User: The site on this cyanovirin-N domain-containing protein from Oscillatoriales is mostly strand, with hydrophobic side chains lying among small polar ones. How does a nanobody cover the greasy parts without burying polar groups that have no partner?

The target: MNKMTKLGNILKKTMKLMSLLALIFSLYQFPALAGDFSKTCKNISLENETIVEAQCKRISGNFVPAAVNLNNCIENRNGGLRFGGDKFIFTCKPPLLYDETGLTASCRNYDGNYVPSLLNLDEGITNNDGLLECD

The starting nanobody: QVQLVESGGGLVQAGGSLRLSCAASRSISSDALMGWYRQAPGKQRELVADILFKSWTKYADSVKGRFTIARDNAKNTAYLQMNSLKPEDTAVYYCNAGNLFIDIPDLWGQGTQVTVSS

A model of the two together, with the target as the first chain:
């Protein structure tokens, strides 16, 4: 078992790891790749009430400017902020970030009353190779 | 109209512990931001820890792992547990309460002295 077998074993390990990662990704919808943008982004801020801006790490390792408009992916459902809809800004005031990832706002419920709400942005924003995207 | 009263300060040797309390004279909403700030002589007032709702907490880097903030809404009281105290923690500690969602002026306590001897 010589140098060629050692290289073949390394390649097999790499292929098995890639195959295992793909299987884990399929079974769990691997949440560390979906969401959790704050783990690979820094200098996170909320601009113009709806724009999350950050410096986000690419697969290459470089940080680049990135932004995402939360109004395109967050709704107010009966006073609660939720991913999967849009237009939250029209019925929520004022949006703020707490500790970079907590989107907080006072949102109008179905009774017409404004109630406090908080949404963890790491639950629905992903850094995709330096691009911030809603899931 | 709401008053914040700090207690639990004092003199303690390095490595010791203190628990600060901040009692509000009336109920404070669970959506209020409650926090502790400190000011040493000749320095600017700085955030030590704050808590939003029941469990969203933020700490200054210098106190992470040593200090814990909590709130007891039934008693209208916030607590700061300070462990492994250092001389650098010597300051007047102020309780603060505010509301992130409504433009209400911040409320401040009168402060409690913490002195950590070497």
């Amino acid at each position: 078992m010589n140098k060629m077998t050692k290289l073949g074993n390394i390649l097999k390990k790499t292929m098995k790891l890639m195959s295992l990662l793909a299987l884990i990704f399929s079974l769990y919808q691997f949440p560390a790749l979906a969401g959790d943008f704050s783990k690979t982004c820094k200098n996170i801020s909320l601009e113009n009430e709806t724009i999350v801006e950050a410096q986000c790490k690419r697969i290459s390792g470089n940080f680049v400017p990135a932004a995402v408009n939360l109004n395109n992916c967050i709704e107010n459902r009966n006073g609660g902020l939720r991913f999967g809809g849009d237009k939250f800004i029209f019925t929520c005031k004022p949006p703020l970030l707490y500790d970079e990832t907590g989107l907080t706002a006072s949102c109008r419920n179905y009774d017409g009353n404004y109630v406090p709400s908080l949404l963890n942005l790491d639950e629905g924003i992903t850094n995709n190779d330096g691009l911030l995207e809603c899931d | 109209q709401v008053q914040l009263v700090e207690s639990g300060g004092g003199l303690v040797q390095a490595g010791g512990s203190l628990r600060l309390s901040c009692a509000a004279s009336r109920s404070i909403s669970s959506d209020a931001l409650m926090g502790w700030y400190r000011q040493a002589p000749g320095k600017q007032r700085e955030l030590v820890a704050d808590i939003l709702f029941k469990s969203w907490t933020k700490y200054a880097d210098s106190v992470k792992g040593r200090f814990t903030i909590a709130r007891d809404n039934a008693k209208n009281t916030a607590y700061l547990q300070m462990n492994s105290l250092k001389p650098e923690d010597t300051a007047v500690y102020y309780c603060n309460a505010g509301n992130l969602f409504i433009d209400i002026p911040d409320l401040w306590g009168q402060g409690t002295q913490v002195t950590v001897s070497s």

Expert: It needs side chains that fit the surface and replace the hydrogen bonds lost when water leaves. All structures and binding outcomes here are computed, and none has been measured. Numbering is sequential along each chain, with no antibody scheme. The starting design, our first running best, has no reliably predicted position on the target.

User: What does W56->F in the binder's CDR2 do?

Expert: Predicted binding is reduced, so W56 stays. Phenylalanine has a smaller ring and lacks the indole NH, but neither design is placed with enough certainty to identify a lost contact.

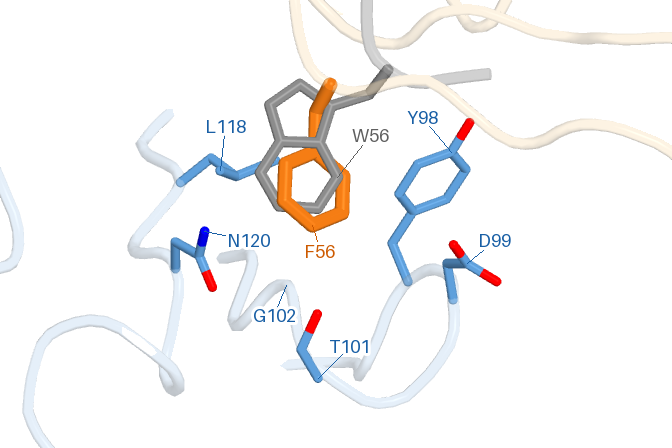
W56->F, with the old side chain gray, the new one orange and target residues, including Y98, D99 and L118, blue. The close-ups each come from a single predicted structure, whose polar contacts are dashed; the text counts only contacts that most of the models share.

User: How about D31->F + W56->L + K58->R, across CDR1 and CDR2?

Expert: The combination is inferior by the score and is dropped. It removes a negative charge, shrinks the tryptophan and exchanges one positive group for another. With no dependable pose, the three effects cannot be untangled.

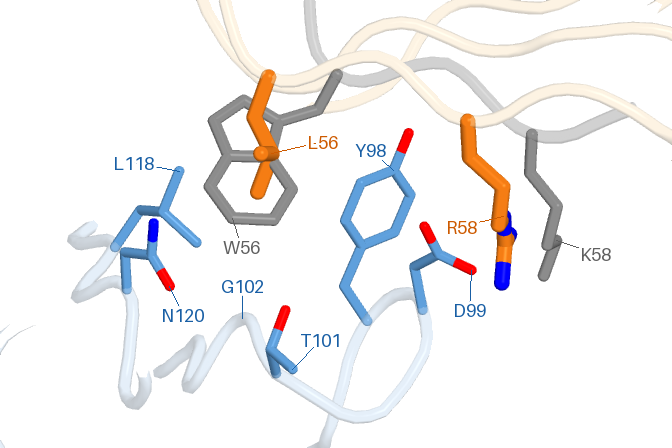
W56->L + K58->R near target Y98, D99, T101 and L118.

User: And K58->Y alone?

Expert: It is predicted to bind worse, and the start remains the running best. An aromatic ring replaces a flexible, charged CDR2 side chain, but the placement stays uncertain, so contacts offer no explanation.

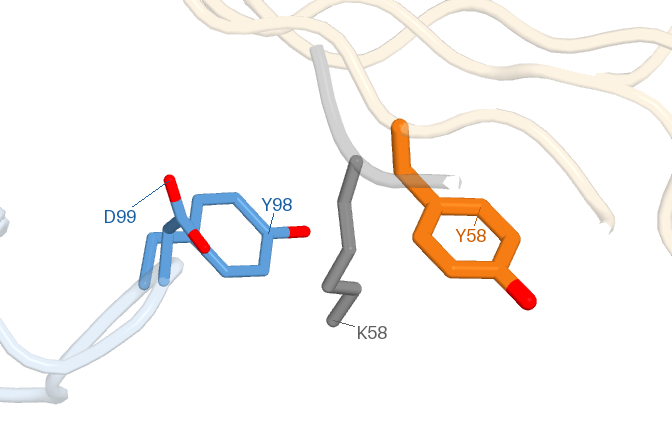
K58->Y beside target Y98 and D99.

User: What happens with L52->Y, also in CDR2?

Expert: Predicted binding is improved, and this becomes the running best. A well-defined pose appears, with binder Y52 lying against target Y98, T104 and L118 and forming a hydrogen bond to T104. Tyrosine plausibly suits this mixed patch because its ring covers nonpolar surface while its hydroxyl partners the threonine.

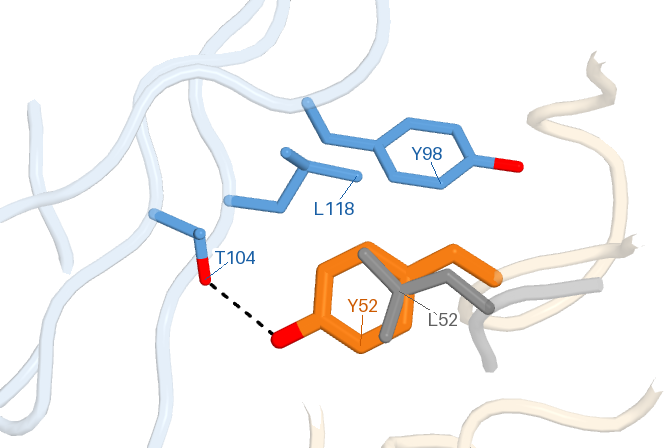
L52->Y with target Y98, T104 and L118.

User: What if that residue then changes by Y52->F?

Expert: That is expected to reduce affinity sharply, so Y52 is kept. Only the hydroxyl is removed, yet the nanobody no longer has a clear placement. This suggests that the hydrogen bond to target T104 helps anchor this design.

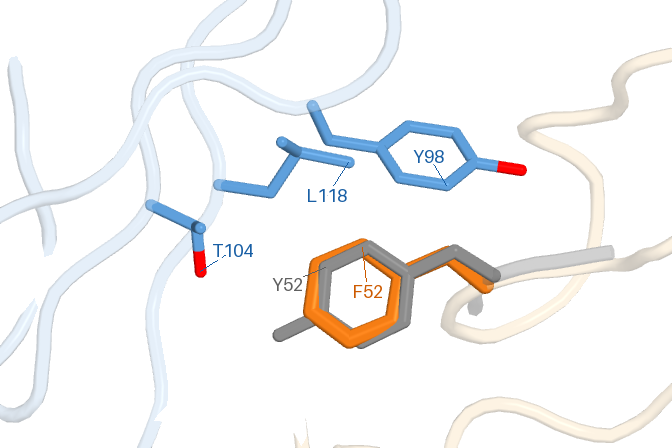
Y52->F amid target Y98, T104 and L118.

User: How does D31->Y in CDR1 fare?

Expert: It is inferior by the score and is discarded. Binder D31 rests against target P116, whereas the tyrosine variant cannot be positioned with confidence. The large ring may be hard to accommodate there.

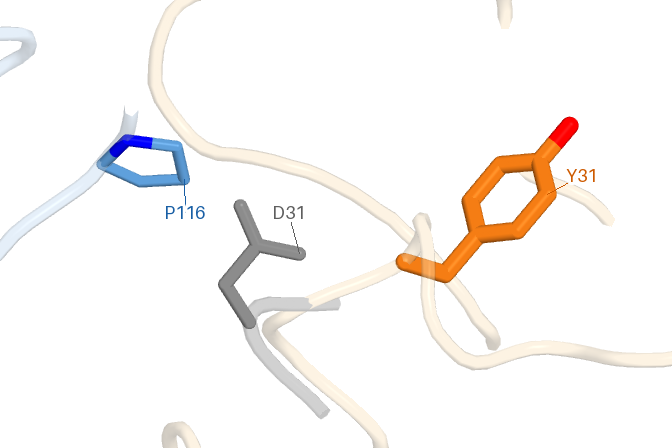
D31->Y near target P116, with the variant laid onto the earlier design's pose.

User: And D31->G at the same position?

Expert: Predicted binding is essentially unchanged, and D31 stays. Glycine only grazes target P116, so the aspartate's packing and charge seem to add little. That fits the idea that tyrosine's problem is its bulk.

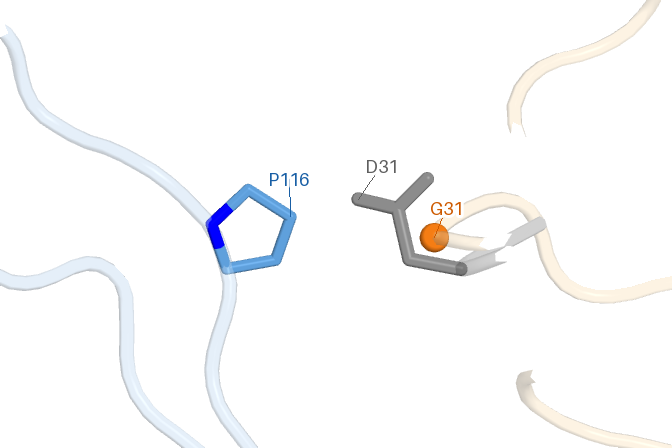
D31->G next to target P116.

User: What does F101->L do in the binder's CDR3?

Expert: It is expected to enhance affinity greatly, and it joins Y52 in the running best. Binder F101 contacts target L96, T104 and A105; leucine keeps these and also reaches P116. Elsewhere, binder W56 gains packing and a hydrogen bond with target D99, and binder L100 meets target L96. A likely reading is that the smaller, branched side chain fits the strands better than a rigid ring, letting both loops settle closer.

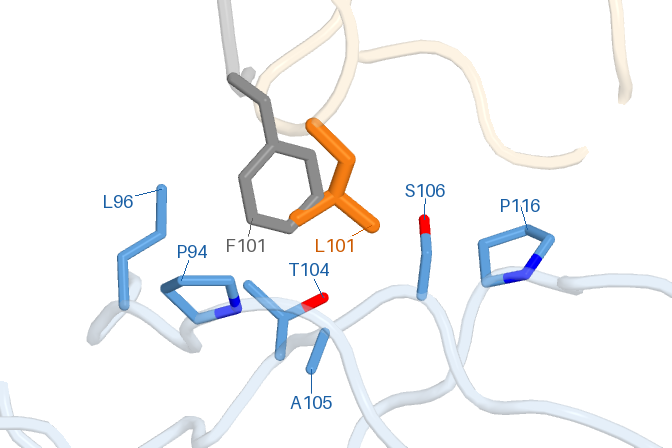
F101->L among target L96, T104, A105 and P116.

User: Take the same exchange in CDR2, F53->L.

Expert: This variant is predicted to bind worse, so F53 remains. The phenylalanine spans target P116, S117 and L118, while leucine reaches only P116. Binder W56 also loses its contact with target T101. In this design, the ring's wider coverage appears useful.

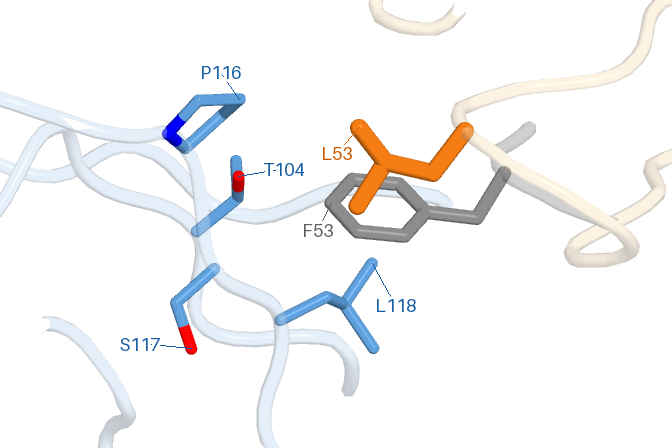
F53->L facing target P116, S117 and L118.

User: What comes of K54->S + T57->A + G98->R in the binder?

Expert: The result is superior by the score, and all three mutations are carried forward. The contacts do not explain why. Binder positions 54 in CDR2 and 98 in CDR3 have no lasting contact with the target before or after, and position 57 in CDR2 just brushes target Y98 and D99 either way. Loop shape or charge distribution might matter, but no single mutation can take the credit.

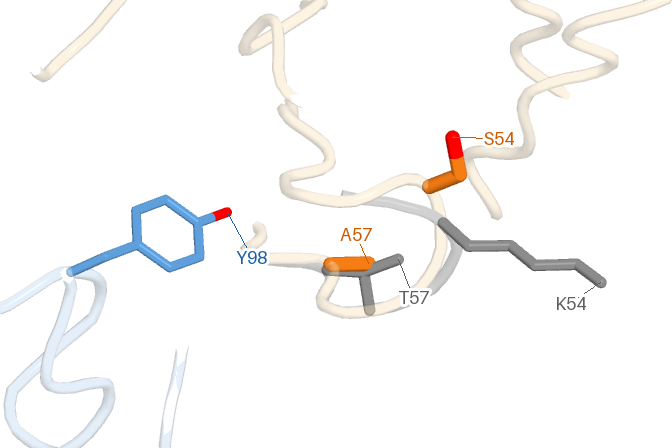
T57->A + K54->S with target Y98.

User: And I104->L in the binder's CDR3?

Expert: The two designs are about level by the score, so I104 is retained. Neither side chain engages the target consistently, and swapping these similarly hydrophobic isomers probably changes little.

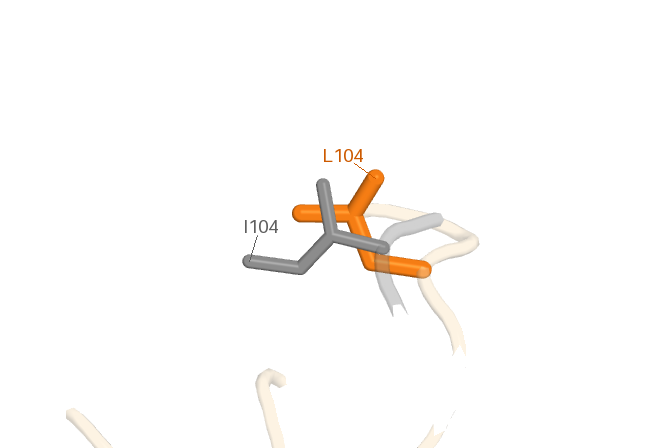
I104->L, with no target residue near enough to be drawn.

User: What about Y52->L + A57->T + L101->F, which restores three starting residues?

Expert: Predicted binding is greatly reduced, and the running best stands. Binder L52 still meets target Y98 but gives up L118 and T104, including the hydrogen bond. Binder F101 keeps target T104 and A105 but trades L96 and P116 for P94 and S106, while position 57 stays marginal.

Binder W56 also loses its hold on target D99, as does binder L100 on target L96. A new backbone hydrogen bond between binder K58 and target Y98 evidently does not compensate. The contacts point toward positions 52 and 101, though this round cannot divide the loss among the mutations.

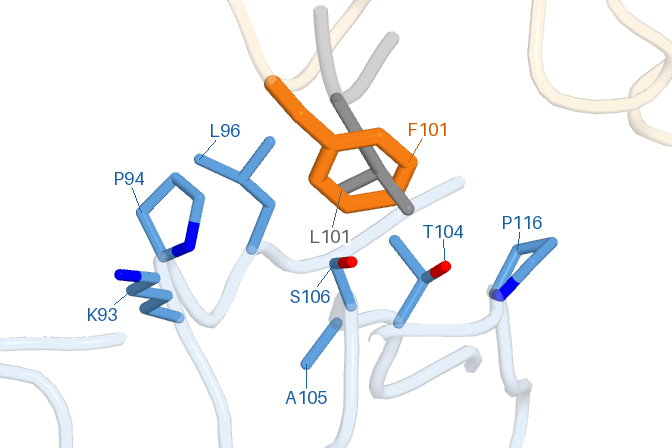
L101->F with target P94, L96, T104, A105, S106 and P116.

User: How does A32->N + F53->L + I104->L compare?

Expert: It is predicted to bind about equally well and is not adopted. In CDR1, N32 gains a glancing contact with target P116, while binder D31 loses its packing there. L53 again covers only target P116, giving up S117 and L118. Since F53->L alone is inferior by the score in the earlier design, its cost seems to depend on the surrounding sequence.

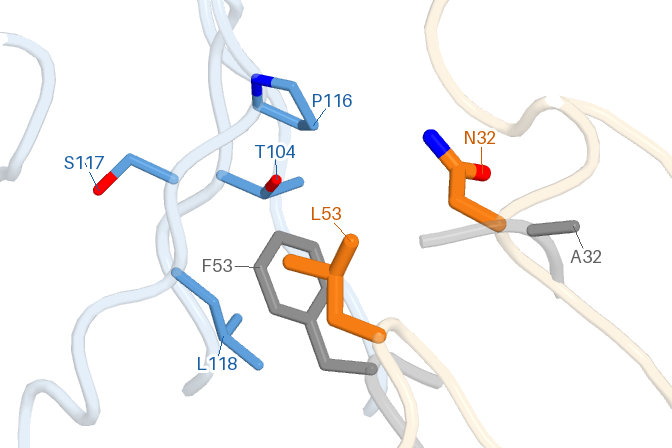
F53->L + A32->N near target P116, S117 and L118.

User: What is the result of I51->N + F53->S + L100->Q?

Expert: That set is far inferior by the score and is dropped. In the running best, binder I51 lightly touches target Y98, binder F53 covers target P116 through L118, and binder L100 in CDR3 sits against target L96 and Y98. With all three made polar, no trustworthy pose remains. Lost hydrophobic packing is a reasonable explanation, though the individual contributions are unknown.

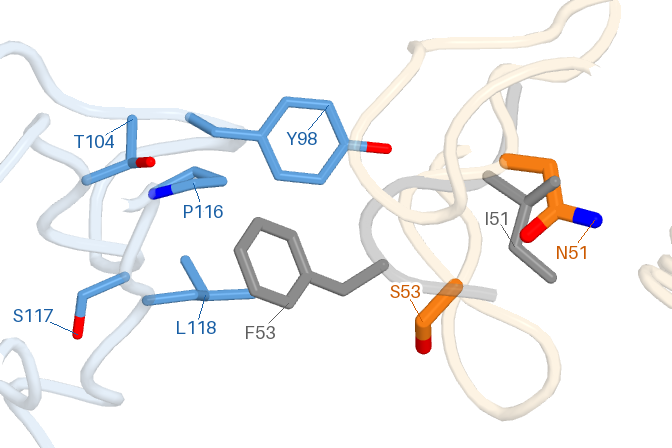
F53->S + I51->N laid onto the earlier design's pose, near target Y98, P116, S117 and L118.

User: What about A32->N by itself?

Expert: No real change in affinity is expected, and A32 stays. Neither alanine nor asparagine holds a steady contact with the target here, which suggests a peripheral position.

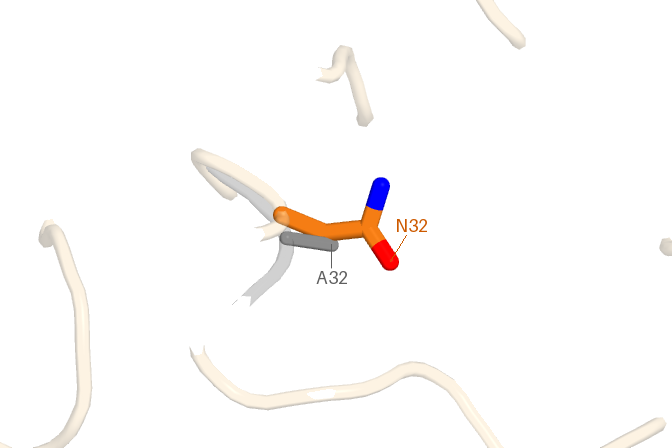
A32->N, with no target residue within drawing distance.

User: And I51->L + Y52->E + L101->P?

Expert: This is predicted to bind far worse, so none of it is kept. The pose becomes uncertain, leaving no dependable counterpart to the packing of binder Y52 and L101. Glutamate would bring a charge toward target Y98 and L118, and proline could distort CDR3. I51->L looks milder, but these are chemical inferences about mutations that arrive together.

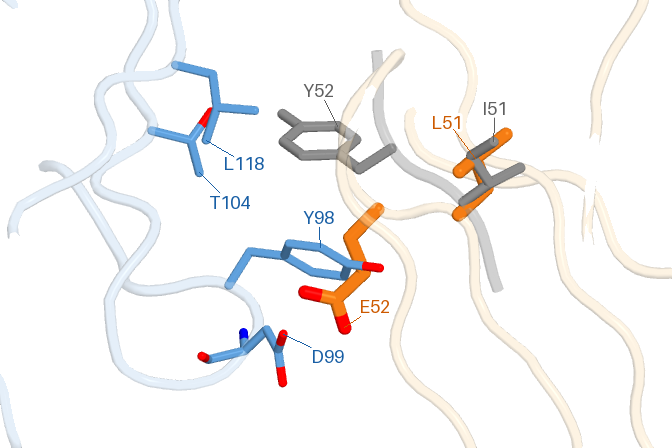
Y52->E + I51->L laid onto the earlier design's pose, beside target Y98, D99, T104 and L118.

User: What does Y52->F do in the present running best?

Expert: Predicted binding is reduced, and tyrosine stays. This time the pose holds: F52 still lies against target Y98, T104 and L118, but the hydrogen bond to T104 is gone. That makes a cleaner case for the hydroxyl. The penalty is smaller than in the earlier round, perhaps because the mutations adopted since then help support the interface.

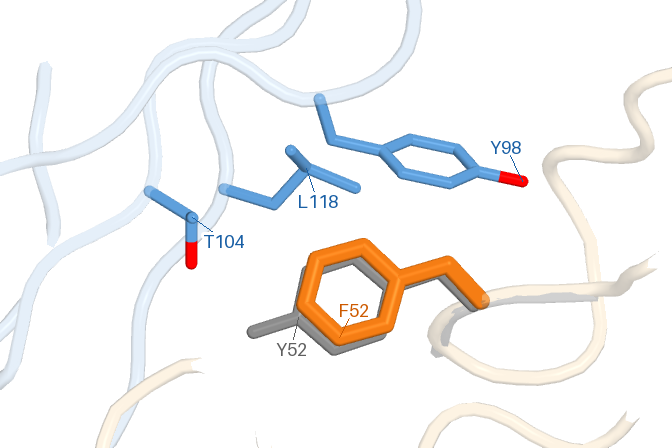
Y52->F against target Y98, T104 and L118.

User: And Y52->L on its own?

Expert: It is expected to reduce affinity, so Y52 is retained. Leucine touches target Y98 and L118 but loses both the packing and the hydrogen bond with T104. Binder L100 also parts from target L96, and binder L101 from target P116, suggesting that Y52 helps seat CDR3. The loss is smaller than with Y52->L + A57->T + L101->F, so the other two mutations together appear to add to that penalty.

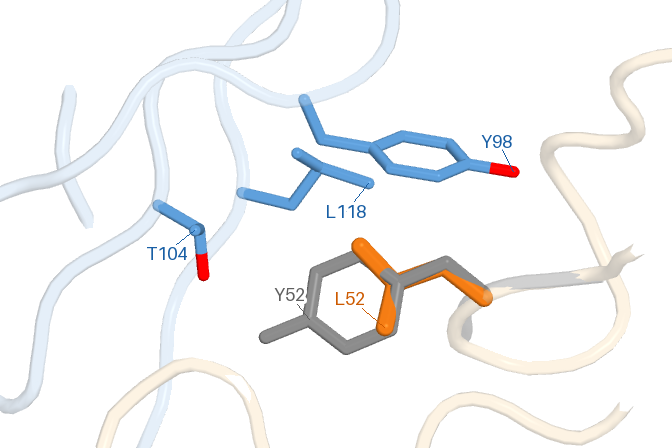
Y52->L alongside target Y98, T104 and L118.

User: Which design comes out best overall?

Expert: The one carrying L52->Y + K54->S + T57->A + G98->R + F101->L. It is predicted to bind far better than the start, with a confidently modelled interface.

Its sequence: QVQLVESGGGLVQAGGSLRLSCAASRSISSDALMGWYRQAPGKQRELVADIYFSSWAKYADSVKGRFTIARDNAKNTAYLQMNSLKPEDTAVYYCNARNLLIDIPDLWGQGTQVTVSS

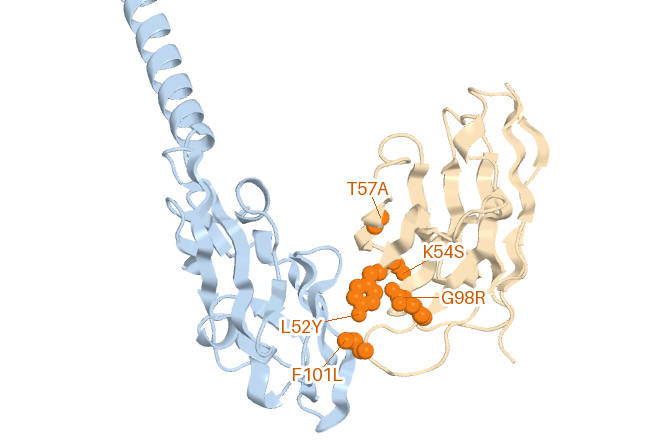
The whole final complex, with the target pale blue, the binder pale orange and the side chains that differ from the start as orange spheres.

User: So what does this target want from a binder?

Expert: The predictions favor well-fitted hydrophobic cover from CDR2 and CDR3, with hydrogen bonds to the polar groups within the patch. The clearest preference is tyrosine at binder position 52, with its ring against target Y98 and L118 and a hydrogen bond to T104. At binder position 101, leucine is favored over phenylalanine for covering target L96, T104, A105 and P116. At position 53, phenylalanine reaches across target P116, S117 and L118, though leucine is tolerated in one combination.

Target Y98 is a hub, surrounded by binder L33, D50, Y52, W56, K58 and L100, with hydrogen bonds from D50 and W56. Binder W56 also bonds to target D99 and extends over T101, G102, L118 and N120. Keeping W56 and K58 is favored, although their substitutions are compared only in the poorly placed starting design. Binder positions 32 and 104 tolerate the modest changes tried, and S54, A57 and R98 help as a group for reasons the contacts leave open.

The predictions argue against a bulky ring at binder position 31, against losing the hydroxyl at 52, and against combinations that put polar residues, a charge or proline in place of the packing side chains at 52, 53, 100 and 101.